Student: The target is the large ribosomal subunit protein eL31 from a Thermoproteota archaeon, and the binder is a nanobody. Which surface of the target does the binder cover? Here are the two starting sequences, numbered straight along each chain.
Target: MSVVAKIVREFVFRIGTTVRVKYPRKKRAARTAKLIKERVKRHMKLDEAVKVIMHPELNALIWSRGAENPPRTIKVRAEYDEEEGLVKILPAH
Starting binder: QVQLVESGGGLVQAGDSLRLSCAASGLTSSIVVMGWFRQAPGREREFVASIVWSSGRTYGTDSVKGRFAISRDNAKNTMYLQMNSLKPEDTAVYYCAAMAYYSGDDLEDYWGQGTQVTVSS

Here is the predicted structure of the unmutated complex.
């Protein structure tokens, strides 16, 4: 077991309008999750090979009111582990 | 991958109670959220209530707050909706839904066939 330095960033994504304008109603939650992953990788300038893991509680939050009504604003915490080549995205306060 | 069967609908009088059940089968370990939706004739399907499967945290729409209670029995993979003080405007087809992992970290929603609830005035 090693002590691993993680790069931690928090983001507030206001993506409710984008999702509702661009995608079918039934795909809104799925597209919200996809956009969060894409934006975290872009904002943290992560290599394309970095694995992105959505914490189960973040998925639960996105889908808690069904596929058609995801949160319009969502705050996340991204924890990038350079040694493992992965970033975990969790809900934040 | 997940199959859902609703039961408990029916015809009742205003003020009555009903309890809906939704039994899940198949790859039930992949379920993240389960919920109830309803659709009245001529209206869009609307969210009623949901429950996060692992934690038991619940969400509910304002119009049913205090009257409907969602719960779960993890051992039976069954979700319930206790509907009290029913009103004619609660008349709808009630759908059970589950959001579950399909492949890797991809999620999909699964739907039951619906159960009719009719509340006469």
């Amino acid at each position: 077991m090693s002590v691993v330095a993680k790069i931690v960033r928090e983001f507030v994504f206001r993506i409710g309008t984008t999702v509702r304008v661009k995608y079918p109603r039934k795909k809104r939650a799925a597209r919200t999750a996809k956009l969060i992953k894409e934006r975290v990788k872009r904002h943290m300038k992560l290599d394309e090979a970095v694995k992105v893991i959505m914490h189960p509680e973040l998925n639960a939050l996105i889908w808690s009111r069904g596929a058609e009504n995801p949160p319009r604003t969502i705050k996340v915490r991204a924890e990038y582990d350079e040694e493992e080549g992965l970033v975990k995205i969790l809900p934040a306060h | 991958q997940v199959q859902l069967v609703e039961s408990g609908g029916g015809l009742v009088q205003a003020g009555d109670s009903l309890r809906l059940s939704c039994a899940a089968s198949g790859l039930t370990s992949s379920i993240v959220v389960m919920g109830w939706f309803r659709q009245a004739p001529g209206r869009e399907r609307e969210f009623v209530a949901s429950i996060v499967w692992s934690s038991g945290r619940t969400y509910g729409t304002d119009s049913v707050k205090g009257r409907f209670a969602i719960s779960r029995d993890n051992a039976k993979n069954t979700m319930y909706l206790q509907m009290n003080s029913l009103k004619p405007e609660d008349t709808a087809v009630y759908y059970c839904a589950a959001m579950a992992y399909y492949s890797g970290d991809d999620l999909e929603d699964y739907w039951g066939q619906g159960t009719q609830v009719t509340v006469s005035s």

Tutor: It covers a patch made of two helical stretches, around the target's Arg25 to Lys37 and Pro56 to Trp63, plus the loop from Ser64 to Ala67. The patch mixes greasy side chains (Ala60, Leu61, Trp63), polar ones (Asn59, Ser64) and charged ones (Arg25, Lys37, Glu57). In the starting pose, binder Met99, Leu107 and Asp109 lie against target Trp63, Tyr101 hydrogen-bonds to Asn59, and Asp105 pairs with Lys37. Everything here, structures and outcomes alike, is computed from a model's view of the interface; nothing is measured, and real binding remains unknown.

Student: I'm considering V52A/L107F. Binder Val52, in CDR2, packs against target Ala60, and Leu107, in CDR3, against Asn59 and Trp63. What happens to binding?

Tutor: Binding is predicted to increase, so both substitutions carry forward. Ala52 now only grazes target Glu57 and Ala60, while Phe107 keeps Asn59 and Trp63. An aromatic ring probably suits Trp63, but the two changes arrive together, so neither earns the credit alone.

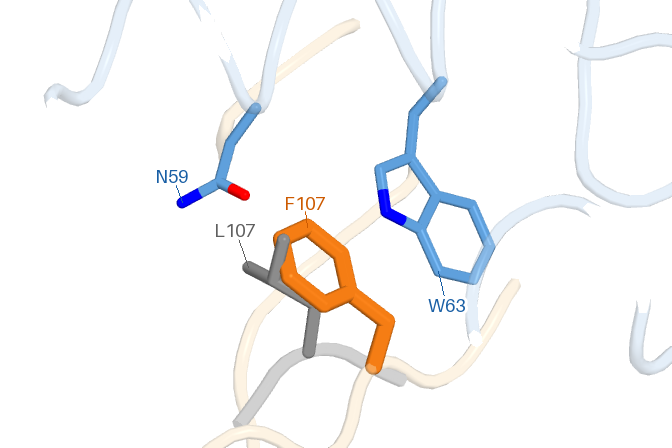
Close-up of L107F beside target Asn59 and Trp63, with the old side chain in gray, the new one in orange and the target's residues in blue. In every panel, a dashed line is a polar contact in that particular model; the description keeps to bonds found in a majority of the models.

Student: Could V32D/M99A boost the binder's predicted avidity for the target? Val32, in CDR1, rests on target Asn59 and Ala60, and Met99, in CDR3, on Trp63 and Gly66.

Tutor: No, it likely reduces binding, and by a large margin in the prediction. The running best stays as it is. The model can't settle on a placement for this variant, so there are no new contacts to read. Both substitutions remove greasy surface, which may be the cost, but the pair can't be separated here.

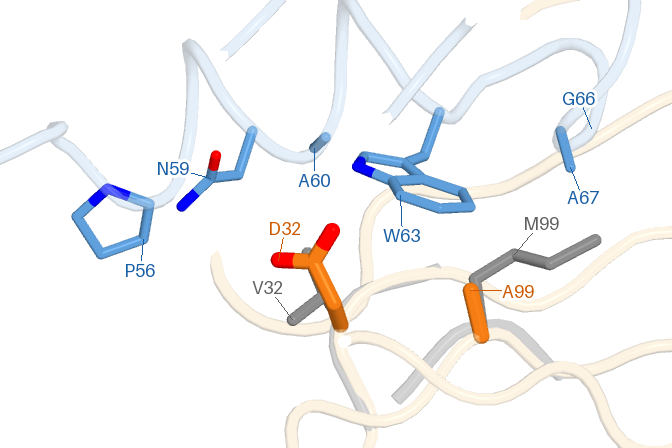
Close-up of V32D/M99A near target Asn59, Ala60 and Trp63, with the variant laid onto the earlier design's pose.

Student: Categorise V32N/M99A: affinity-enhancing, affinity-reducing or affinity-neutral? The old residues and their contacts are the same, but Asn is polar without a charge.

Tutor: Affinity-reducing, by prediction, and again strongly; the running best is unchanged. The pose is too uncertain to show what Asn32 or Ala99 would touch. Since the uncharged version also falls, the negative charge of Asp32 alone is unlikely to explain the previous result.

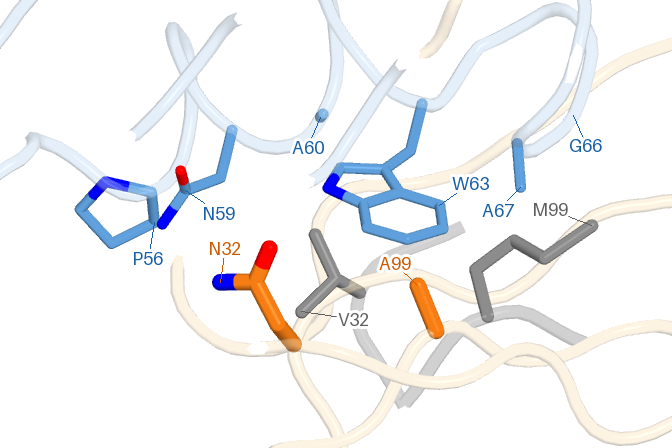
Close-up of V32N/M99A near target Asn59, Ala60 and Trp63.

Student: Does A52I/Y59W leave affinity intact? Ala52 only grazes target Glu57 and Ala60, while Tyr59, also in CDR2, packs against Leu61 and Ser64.

Tutor: No, affinity is predicted to drop sharply, and neither substitution is kept. No reliable arrangement emerges for Ile52 or Trp59. Both side chains are bulkier than the ones they replace, so crowding is a plausible reason, though either could be responsible.

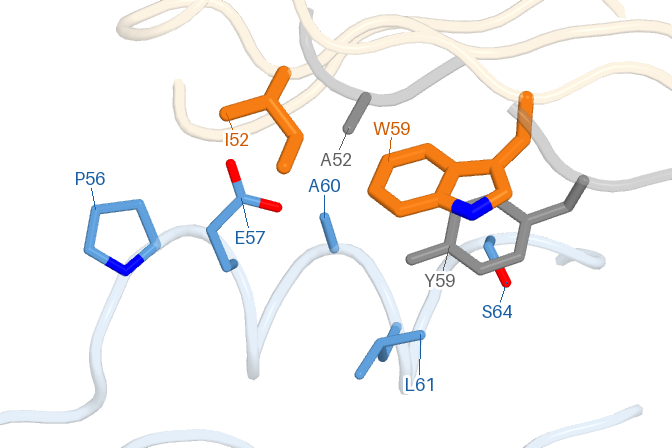
Close-up of A52I/Y59W beside target Glu57, Ala60, Leu61 and Ser64.

Student: I'd like to try V32D/M99A/Y101L. Val32 and Met99 sit as before, and Tyr101, in CDR3, hydrogen-bonds to target Asn59. What happens to binding?

Tutor: Binding is expected to decrease, again by a lot, and the running best holds. The model gives no dependable contacts for the three new residues. Leu101 can't replace the side-chain hydrogen bond of Tyr101, but the variant doesn't show how much that matters beside the other two changes.

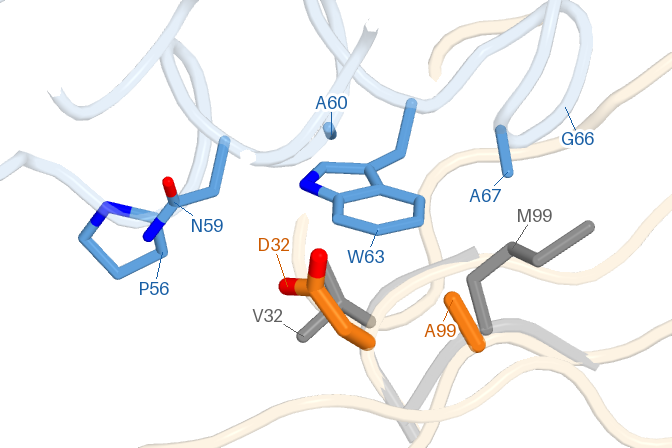
Close-up of the V32D and M99A substitutions near target Asn59, Ala60 and Trp63, with the variant laid onto the earlier design's pose.

Student: Could S54K/Y101L/E108Q raise the predicted affinity? Ser54, in CDR2, lightly meets target Glu57, Tyr101 has its hydrogen bond to Asn59, and Glu108, in CDR3, has no lasting contact.

Tutor: Yes, it likely boosts binding, according to the model, and all three substitutions join the running best. The contacts don't explain why: Lys54 and Gln108 hold nothing steadily, Leu101 only skims Asn59, and Met99 loses Gly66. The predicted gain belongs to the trio, not to any one member.

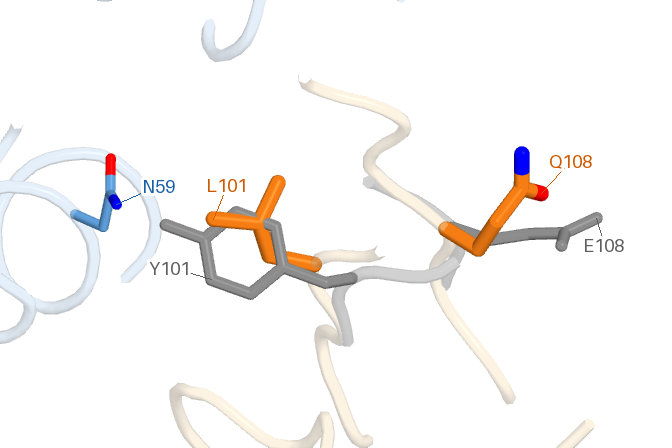
Close-up of Y101L/E108Q, with target Asn59.

Student: How would you categorise A52K/S55H? Ala52 grazes target Glu57 and Ala60, and Ser55, in CDR2, hydrogen-bonds to Glu57.

Tutor: Affinity-reducing, with a large predicted loss, so neither is adopted. The variant has no trustworthy pose. A lysine near an acidic Glu57 looks attractive on charge alone, yet that doesn't rescue the pair. Losing small Ser55 and its hydrogen bond may hurt, but the two effects are entangled.

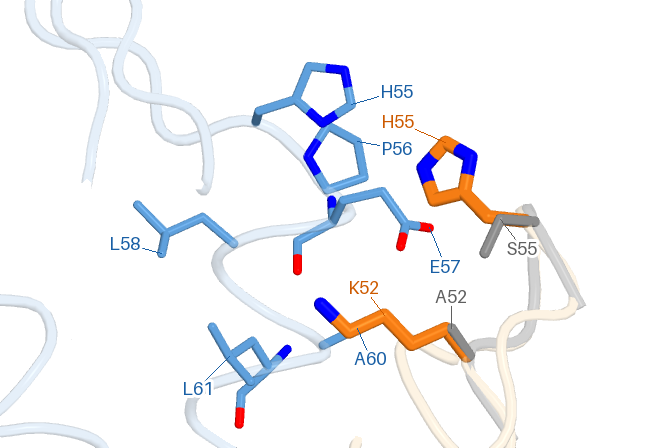
Close-up of A52K/S55H near target Glu57 and Ala60, with the variant laid onto the earlier design's pose.

Student: Does V33I leave affinity intact? Val33, in CDR1, touches target Trp63 and Ser64 only lightly.

Tutor: No, affinity is predicted to drop steeply, and Val33 stays. The model loses confidence in how the binder sits, so Ile33's contacts can't be described. Ile is just slightly larger and equally greasy, so a tight fit is a possible reason, but the light contacts of Val33 don't account for so large a fall.

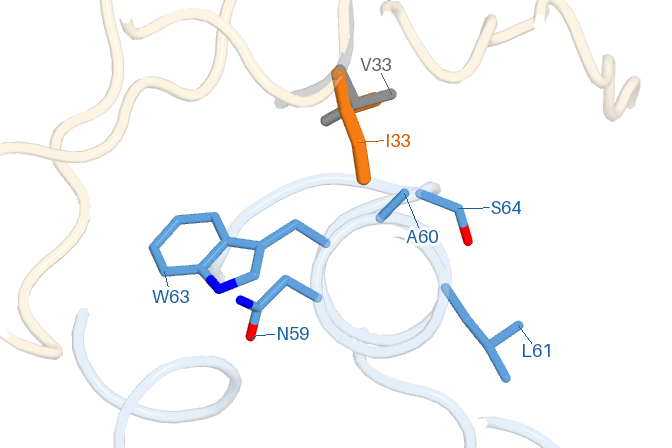
Close-up of V33I near target Ala60, Trp63 and Ser64, with the variant laid onto the earlier design's pose.

Student: Now M99A by itself. Met99 packs against target Trp63. What happens to binding?

Tutor: Binding is predicted to increase, and Ala99 carries forward. It still lies against Trp63, while binder Phe37 gains Trp63 and Gly66 and Leu101 packs on Asn59; Val32 gives up Ala60. A smaller side chain probably lets its neighbors come closer. M99A also appears in three failed combinations, all in a background without Lys54 and Gln108, so its effect seems to depend on its company.

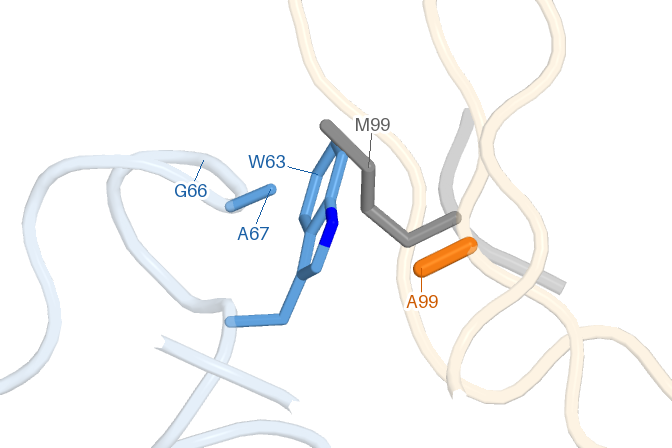
Close-up of M99A beside target Trp63 and Gly66.

Student: Could D109S boost the predicted binding further? Asp109, in CDR3, hydrogen-bonds to target Trp63 and packs against it.

Tutor: No, it likely reduces binding; the predicted loss is clear, though not among the largest. Asp109 stays in the running best. Ser109 merely brushes Trp63, so the shorter, uncharged side chain probably gives up useful contact.

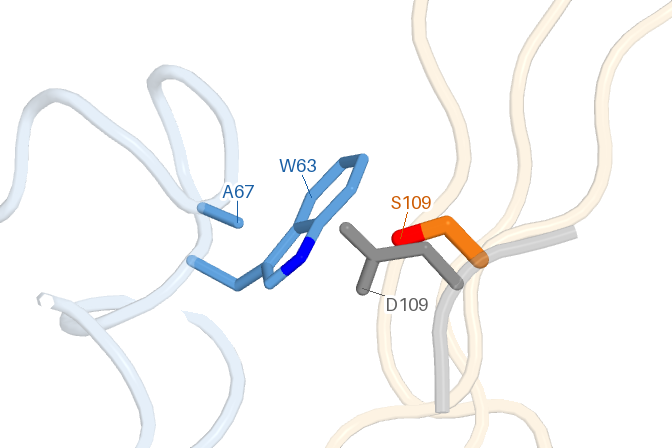
Close-up of D109S beside target Trp63.

Student: Categorise Y59R, please. Tyr59 packs against target Leu61 and Ser64.

Tutor: Affinity-reducing, and severely so in the prediction, so Tyr59 remains. Arg59 has no position the model trusts. Trading an aromatic ring for a charged chain beside greasy Leu61 is a likely reason.

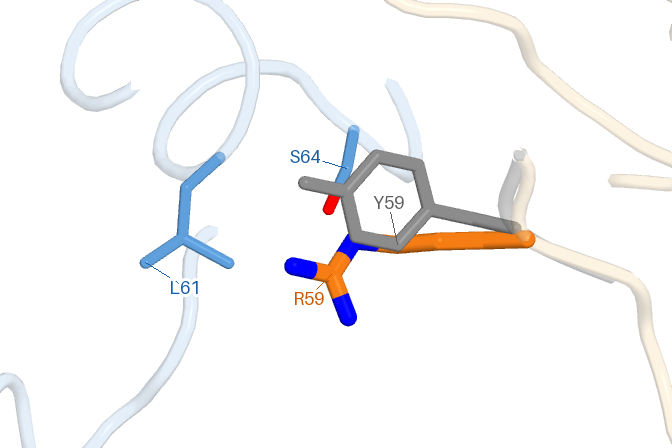
Close-up of Y59R near target Leu61 and Ser64, with the variant laid onto the earlier design's pose.

Student: Does V32D alone leave affinity intact? Val32 now has only slight contact with target Asn59 and Ala60.

Tutor: No, affinity actually increases, by prediction, and Asp32 enters the running best. It hydrogen-bonds to Asn59 and packs on it, and Leu101 gains Ala33 and Met54. There are losses too: Asp105 no longer packs on Lys37, and Asp109 drops its hydrogen bond to Trp63. A polar partner for polar Asn59 probably helps. Asp32, Ala99 and Leu101 failed as a trio earlier, but here they sit together alongside Lys54 and Gln108, so background matters again.

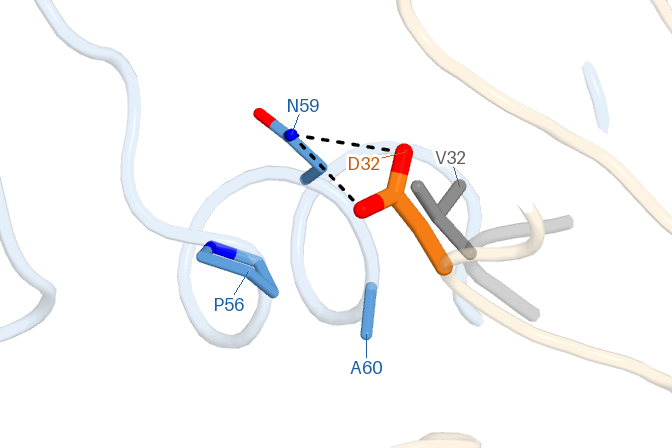
Close-up of V32D beside target Asn59 and Ala60.

Student: I'm weighing S50M/A99G/L101H. Ser50, in CDR2, hydrogen-bonds to the backbone of target Ser64, Ala99 packs on Trp63, and Leu101 on Ala33, Met54 and Asn59. What happens to binding?

Tutor: Binding is predicted to decrease greatly, and none of the three is kept. With no settled pose, the new contacts stay unknown. Met50 can't make the side-chain hydrogen bond that Ser50 makes, which may contribute, but the variant doesn't isolate it.

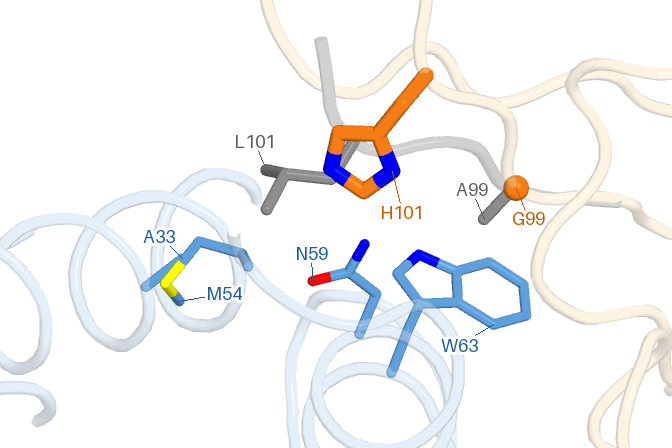
Close-up of A99G/L101H near target Ala33, Met54, Asn59 and Trp63, with the variant laid onto the earlier design's pose.

Student: Could A52L/F107V boost the binder's predicted avidity? Ala52 grazes target Glu57 and Ala60, and Phe107 packs across Ala29, Ala30, Asn59, Ile62 and Trp63.

Tutor: No, it likely reduces binding, with a large modelled drop, and the running best stands. Neither new residue can be placed with confidence. Val107 offers far less greasy surface than Phe107, a probable cost, though Leu52 may share the blame.

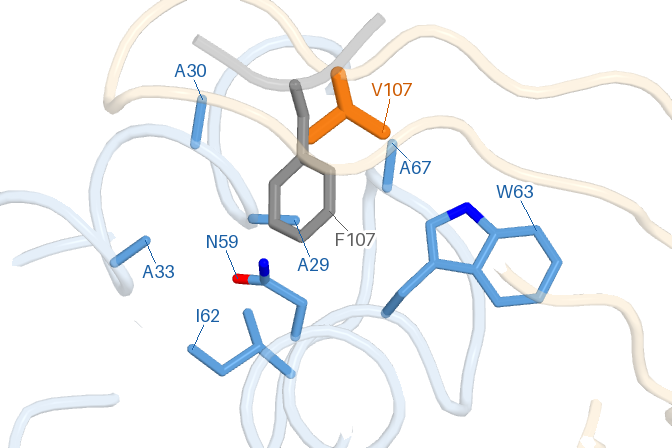
Close-up of F107V among target Ala29, Ala30, Asn59, Ile62 and Trp63.

Student: Which category suits D109Y: enhancing, reducing or neutral? Asp109 packs against target Trp63.

Tutor: Affinity-reducing, by a wide predicted margin; Asp109 stays. Tyr109 packs on Trp63 and even adds Gly66, while Lys54 loses Pro56. Contact alone therefore doesn't explain the fall. Like D109S, this substitution removes the negative charge, which may be part of the reason.

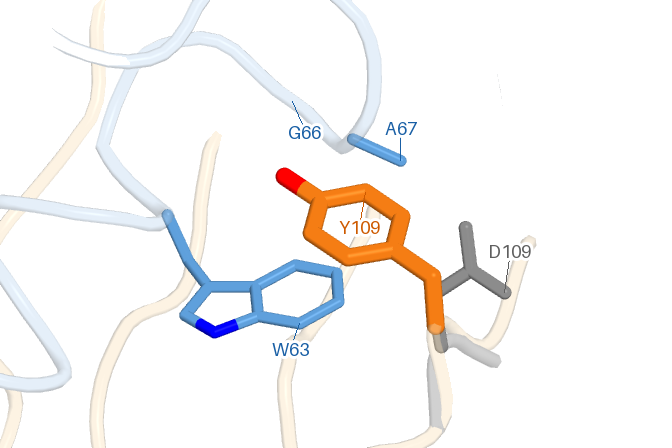
Close-up of D109Y beside target Trp63 and Gly66.

Student: Does D32N/L101E/D109V leave affinity intact? Asp32 hydrogen-bonds to target Asn59, Leu101 packs on Ala33, Met54 and Asn59, and Asp109 on Trp63.

Tutor: No, affinity is predicted to drop heavily, and the running best is unchanged. The model finds no convincing pose. Glu101 would put a charge beside greasy Ala33 and Met54, a plausible penalty, but three changes at once leave the cause open.

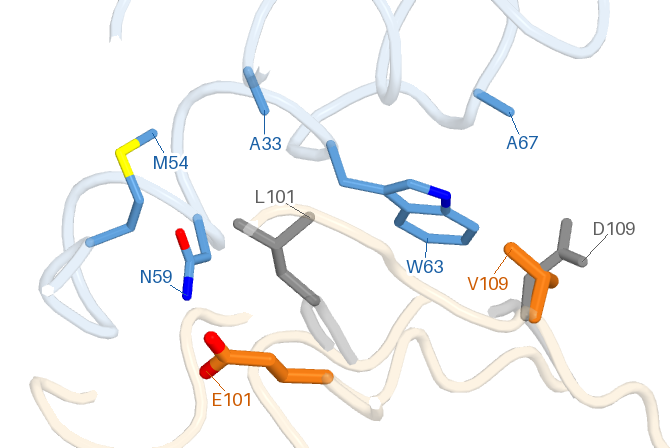
Close-up of L101E/D109V near target Ala33, Met54, Asn59 and Trp63, with the variant laid onto the earlier design's pose.

Student: Which design comes out on top overall?

Tutor: The one completed by V32D. It differs from the start by V32D, V52A, S54K, M99A, Y101L, L107F and E108Q, and is predicted to bind far better.
Final binder: QVQLVESGGGLVQAGDSLRLSCAASGLTSSIDVMGWFRQAPGREREFVASIAWKSGRTYGTDSVKGRFAISRDNAKNTMYLQMNSLKPEDTAVYYCAAAALYSGDDFQDYWGQGTQVTVSS

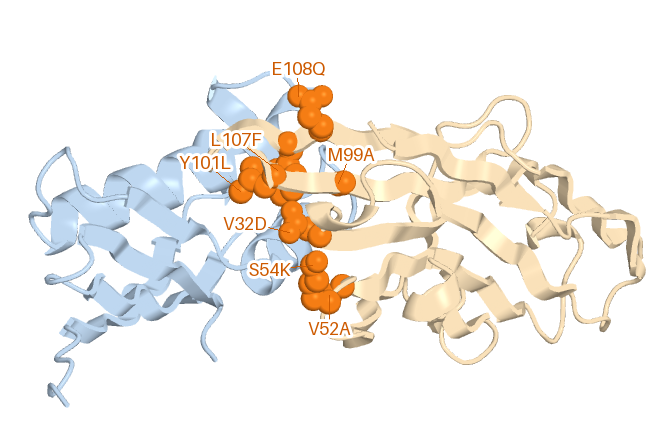
The whole final complex, with the target in pale blue, the binder in pale orange and the side chains that differ from the start as orange spheres.

Student: So what does this target want from a binder?

Tutor: The predictions favor a greasy, aromatic center on target Trp63 and its neighbors, with Phe107 spreading over the helices and small Ala99 leaving room beside it. Around that, they favor polar or acidic groups: Asp32 for Asn59, Ser50 for the backbone of Ser64, Ser55 for Glu57, and Asp105 for Lys37. Asp109 looks worth keeping, since Ser and Tyr each do worse alone. Tyr59 also looks best left as it is: Arg fails alone, and Trp fails alongside A52I. At position 33, even Val to Ile is predicted to be costly. Position 52 seems to prefer a small residue, because Ile, Lys and Leu all fail there, though always with a second change. Leu101 suits the greasy spot by Ala33 and Met54, while His and Glu fail only in combinations, so that lesson is softer. Finally, V32D and M99A fail together early yet each helps later, so a substitution is best judged in the background it will live in.